Mutating a minibinder against a ferritin-like domain-containing protein

Target, a ferritin-like domain-containing protein: MRQGGSKRGRLKMTQSSGQSSGMSMKMTDLQDLYVEQLQDVYSTEQQLTQALGQMAQAASDPQLSQAFQMHLQQTQQQIQRLEQIFQNLGQQPGGKTCKAMQGIVAEGQETIQEKATPAVRDAALIAAAQRAEHYEISAYGTLRTYAQILGRQQDVDLLRTTEDEEKATDQKLTGLASSINMEANNG

Starting binder, 64 residues: MKLSKKSRRERLARRRFQKKFAAKQIEFLIKQLKEAKKNGGFPSTKRNIKKQLKFYIKQFKALQ

The site is a largely helical, glutamine-rich surface, with loops around target S60 and P93. The binder's first helix brings R14 and Q18 to target Q57, F21 to target G53 and A56, and F28 to target Q76. In the binder's loop, F42 rests against target E83 and P93. From its second helix, T45 hydrogen-bonds to target Y42 and E83, and N48 lies against target Q46. All structures and binding outcomes here are computed predictions, not measurements.

The first variant carries F17G and F55N, and due to these mutations the predicted interaction is undermined. Both phenylalanines only graze the target, yet the variant cannot be placed reliably. Glycine may loosen the first helix, but its effect is not isolated.

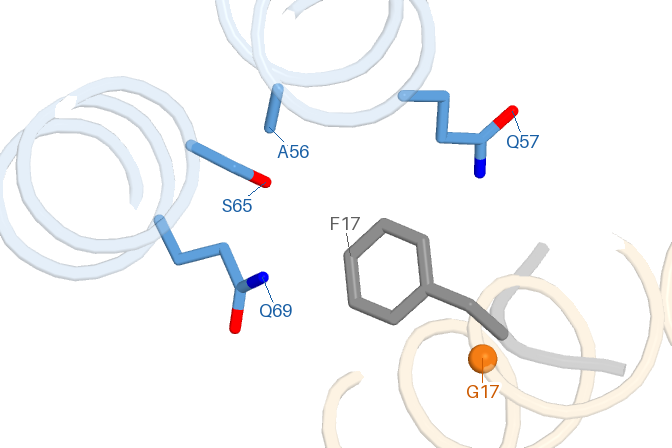
F17G beside target A56, Q57, S65 and Q69, with the old side chain gray, the new one orange and target residues blue. These views use one predicted model apiece and draw its polar contacts as dashes; the text follows the consensus of the predictions, so the two can differ.

Between the running best and a Q25E, F42G, S44E and Q59R variant, the better predicted binder is by far the running best. No dependable pose emerges. Removing the ring that covers target E83, F86, Q87, Q92 and P93 is a plausible cause, though the other mutations may contribute.

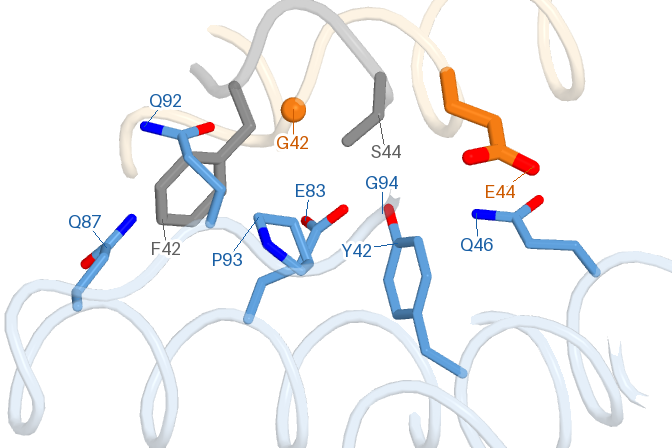
F42G and S44E near target Y42, E83, Q92 and P93.

With R14K, Q18R and Q59V, predicted binding weakens. All the original residues hydrogen-bond to target Q57, and R14 also reaches target A59 and S60. The variant's placement is uncertain, so its contacts cannot show which mutation is costly.

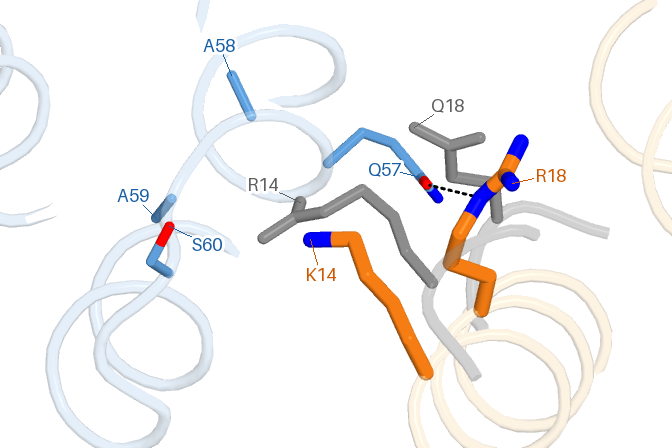
R14K and Q18R beside target Q57 through S60.

Following Q18R, E27A and S44A, the modelled complex shows improved binding, and this variant becomes the running best. A44 settles against target Y42, which serine only brushed, perhaps because a methyl group suits the aromatic ring. R18 stays against target Q57 without the earlier backbone hydrogen bond, and position 27 has no lasting contact either way.

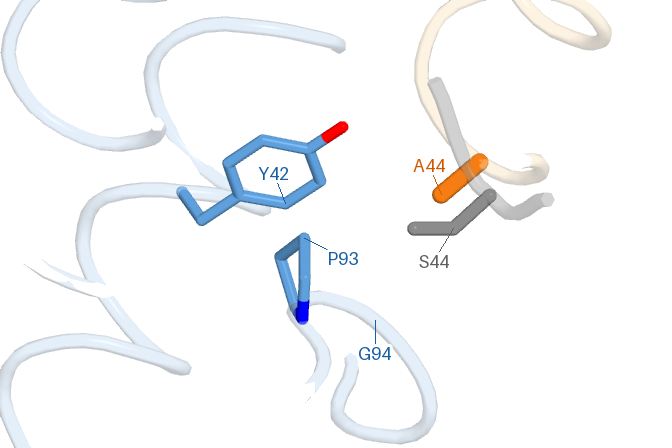
S44A with target Y42, P93 and G94.

In the predictions, R14V, F21Y and Q52K appear to compromise binding severely. Valine cannot reproduce the side-chain hydrogen bonds from R14 to target Q57 and S60, and tyrosine adds a hydroxyl where F21 fits against target G53 and A56. Either could matter, but there is no reliable pose to check.

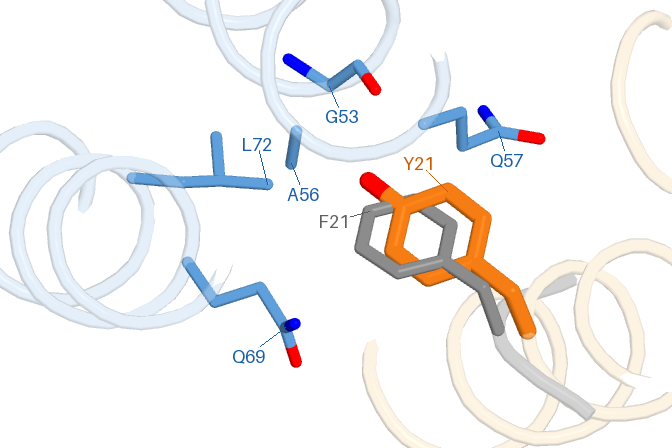
F21Y, laid onto the earlier design's pose, among target G53, A56, Q57, Q69 and L72.

After F17R and T45R, predicted affinity is higher, and both are carried forward. R17 turns a marginal contact into a hydrogen bond to the target S60 backbone and packing against target P62. R45 gives up threonine's hydrogen bonds to target Y42 and E83 for a salt bridge with that glutamate. These gains seem to outweigh reduced packing by binder F21 and a lost bond from binder Q59.

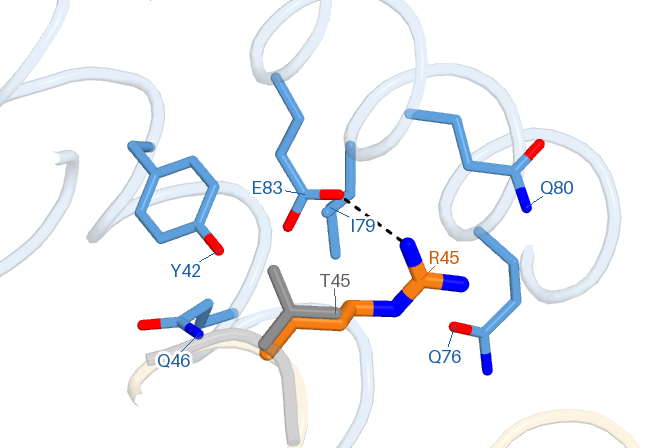
T45R near target Y42, Q46 and E83.

Due to R14K, F21A, N48R and Q52E, the computed interaction is badly undermined. Alanine removes the ring lying on target A56 and Q69, while the bonds from N48 to target Q46 and T49 and from Q52 to target Q76 are put at risk. Without a trustworthy pose, the blame cannot be divided.

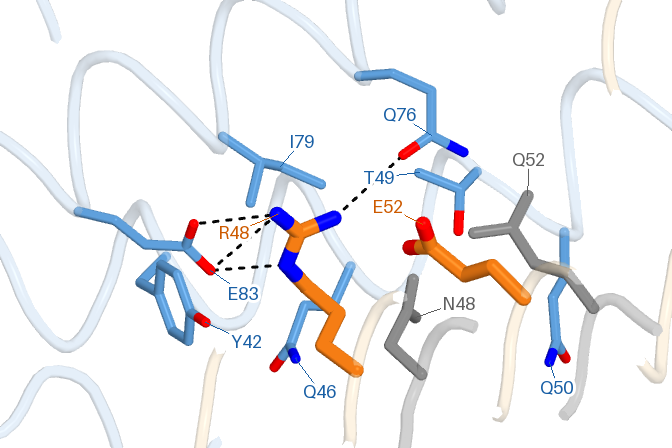
N48R and Q52E around target Q46, T49, Q50 and Q76.

Of the running best and an R45T and N48F variant, the running best is predicted to bind much better. T45 recovers its old hydrogen bonds but forfeits the salt bridge to target E83. F48 touches target Q46 and T49 without asparagine's hydrogen bonds, suggesting that bulk is a poor substitute for polar pairing here.

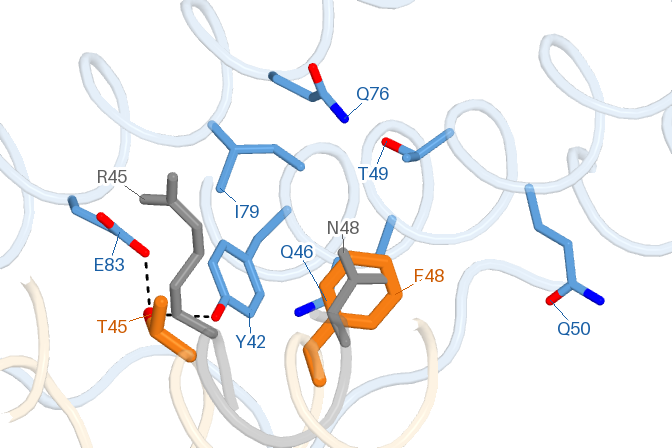
R45T and N48F with target Y42, Q46, T49 and E83.

With R14H, F21Y, Y56K and Q59E, predicted binding weakens sharply, and no pose is convincing. Histidine may be too short to reach the backbone of target Q57 through A59 as R14 does. Binder Y56 and Q59 had little contact to lose. F21Y again accompanies a large loss, though not alone.

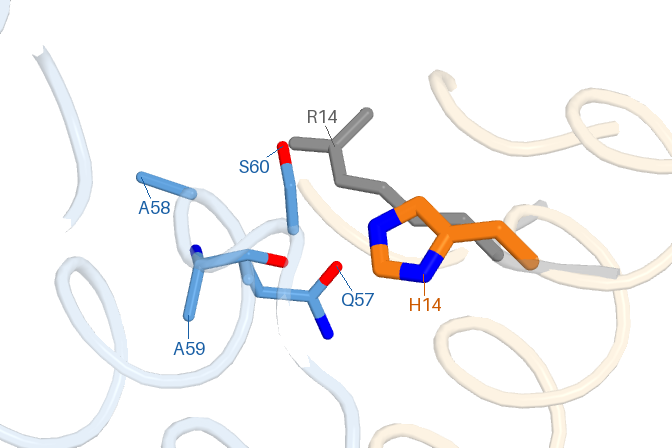
R14H, laid onto the earlier design's pose, beside target Q57 through S60.

Following F42R, Q52S and L63Y, the modelled complex shows greatly impaired binding. R42 keeps target P93 but loses target E83 and Q92, and the shorter S52 no longer engages target T49 or Q76. Position 63 stays peripheral. Binder R14 also loses its bonds to the target backbone, which suggests a shift along the whole interface.

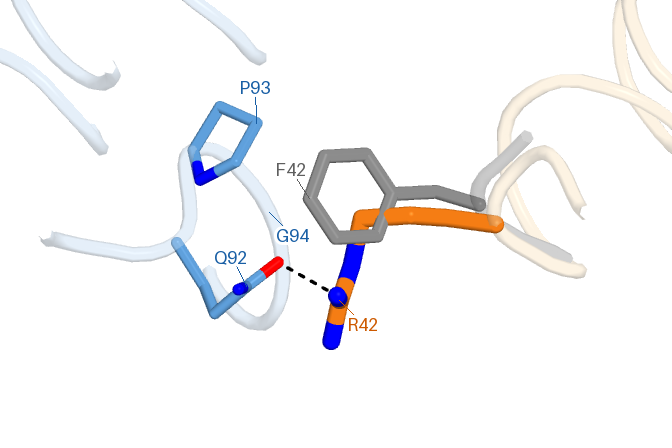
F42R, with the old binder laid onto the new pose, beside target Q92, P93 and G94.

By the calculations, R14K and F55W appear to boost binding, and both join the running best. K14 keeps the bond to the target A58 backbone and trades those to target Q57 and A59 for one to target S60. W55 covers target G53, Q54 and Q57 as phenylalanine did, perhaps more fully, and binder F21 regains target Q57. Lysine is therefore acceptable in this setting, despite its earlier presence in losing variants.

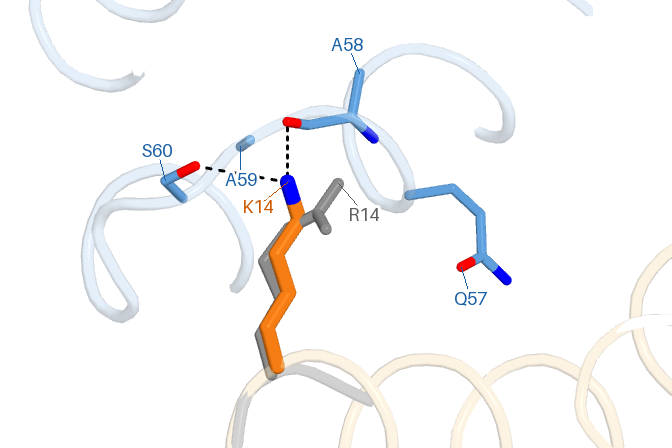
R14K with target Q57, A58, A59 and S60.

After A23T, Q32M, Y56H and Q59V, expected affinity is higher, and all four are kept. M32 now leans on target Q76 and V59 on target Q57, while binder F21 recovers target G53. Nonpolar side chains may suit the methylene groups of these glutamines. T23 has no lasting contact, and H56 only skims target L72.

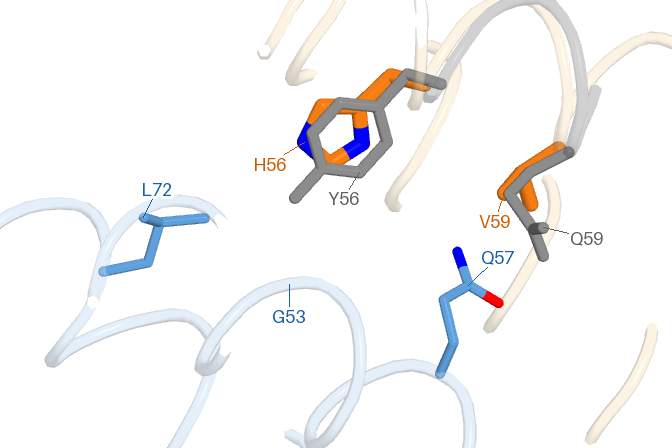
Y56H and Q59V near target G53, Q57 and L72.

Due to N48T and H56L, the predicted interaction is strongly undermined. T48 hydrogen-bonds to target Q46 but loses asparagine's bonds to that residue's backbone and to target T49. Binder A44 and K51 also slip off target Y42 and Q50. Since H56 had so little contact, position 48 is the likelier cause.

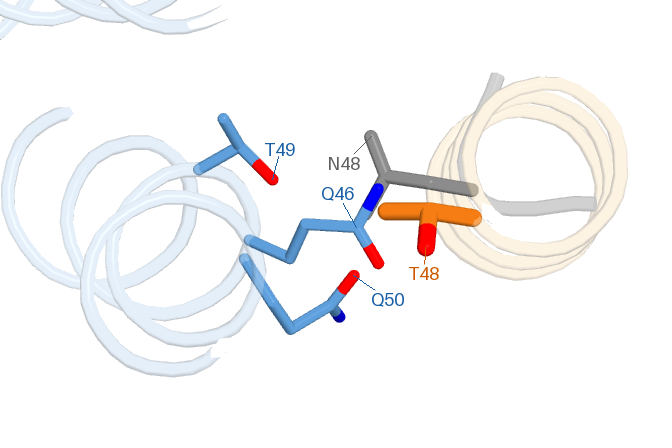
N48T beside target Q46, T49 and Q50.

Between the running best and an R18T and Q25W variant, the predictions favor the running best. W25 gains packing on target L72, Q73 and Q76, but T18 loses arginine's hydrogen bonds with target Q57, and binder K14 lets go of target S60. The added surface apparently does not repay the polar losses.

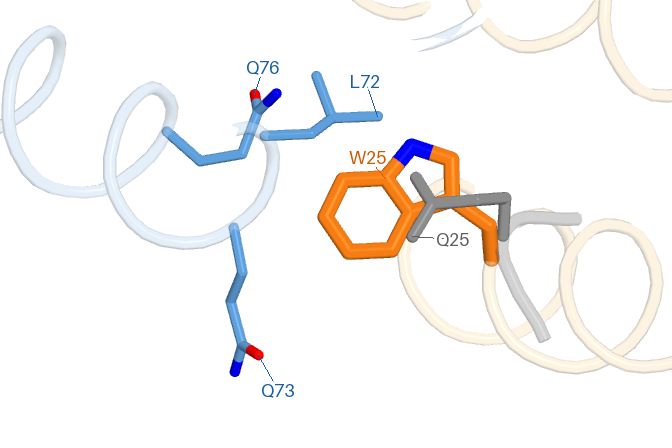
Q25W with target L72, Q73 and Q76.

With R17I, R45V and L63I, modelled binding weakens greatly, and the binder finds no reliable placement. Nonpolar side chains can supply neither the R17 bond to target S60 nor the R45 salt bridge to target E83, a likely explanation given that L63 hardly meets the target.

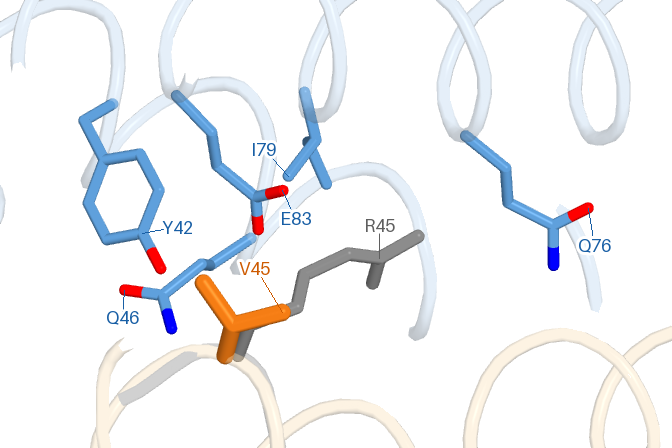
R45V near target Y42, Q46, I79 and E83.

Following F28R and A44E, the complex shows essentially unchanged predicted binding, so the running best stands. Position 28 moves its contact from target Q76 to Q73, and E44 still rests on target Y42. Binder R45 loses its salt bridge while N48 gains a bond to target Q46, which may compensate.

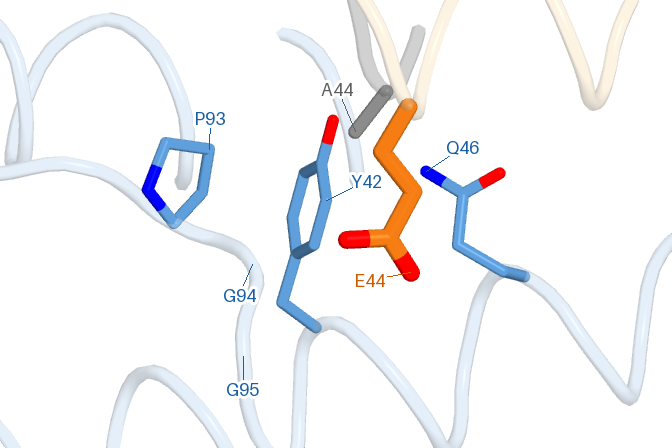
A44E among target Y42, Q46, P93 and G94.

As modelled, F42L and L63M appear to compromise binding. L42 holds target E83 and P93 but not Q87 or Q92, and binder A44 leaves target Y42. Position 63 contributes little before or after, so the smaller side chain at 42 is the probable cause.

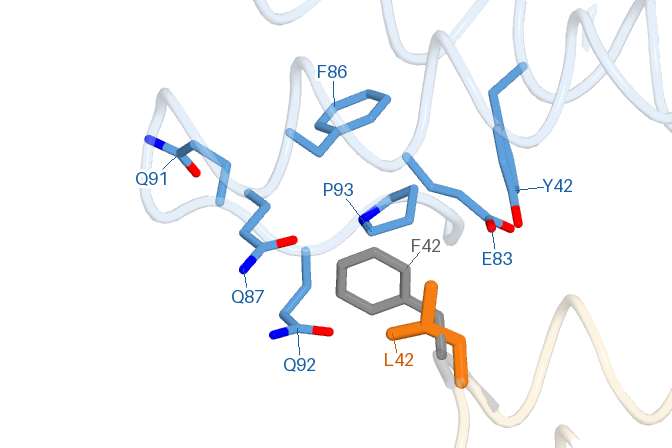
F42L with target E83, Q87, Q92 and P93.

After R18L, M32P and A44L, predicted affinity is much lower. L18 touches target Q57 without hydrogen bonding, and binder K14 shifts away from target A58 and S60. P32 loses target Q76 and may distort the first helix. L44 packs against target Y42 and Q46 but lacks alanine's backbone bond to the latter.

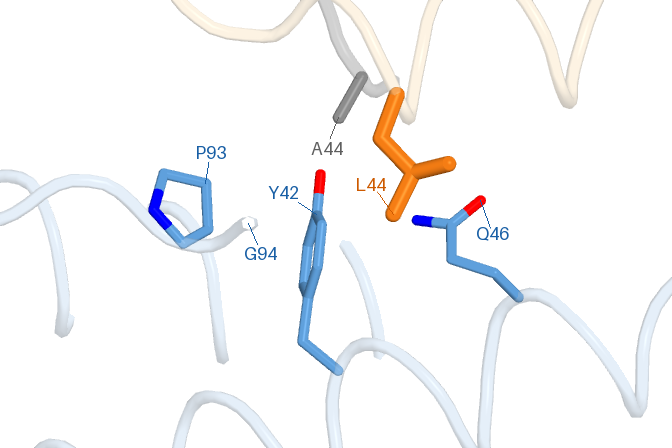
A44L beside target Y42, Q46, P93 and G94.

The best design overall carries R14K, F17R, Q18R, A23T, Q32M, S44A, T45R, F55W, Y56H and Q59V. It is predicted to bind far better than the start, with a confidently modelled interface.

Final sequence: MKLSKKSRRERLAKRRRRKKFATKQIAFLIKMLKEAKKNGGFPARKRNIKKQLKWHIKVFKALQ

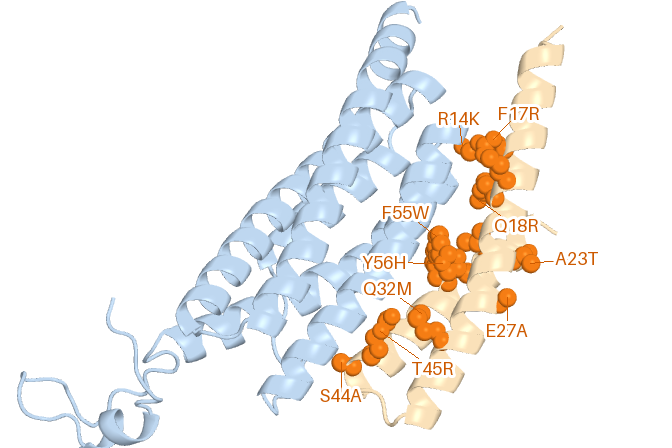
The final complex, with the target pale blue, the binder pale orange and side chains that differ from the start as orange spheres.

For this target, the predictions favor long hydrogen-bond donors at binder positions 14, 17 and 18, facing target Q57 through P62. They favor aromatic rings at binder 21 and 55 over target G53, and phenylalanine at binder 42 against target Q87, Q92 and P93. Binder N48 suits target Q46 and T49, and R45 suits target E83, although one variant loses that salt bridge at no net cost. Nonpolar M32, A44 and V59 add packing on target Q76, Y42 and Q57, while binder positions 28 and 44 tolerate some change.

The predictions disfavor replacing binder F21, F42 or N48, exchanging the arginines at 17, 18 and 45 for shorter or nonpolar residues, and putting glycine or proline in the first helix. Because every variant combines mutations, each of these preferences remains an inference.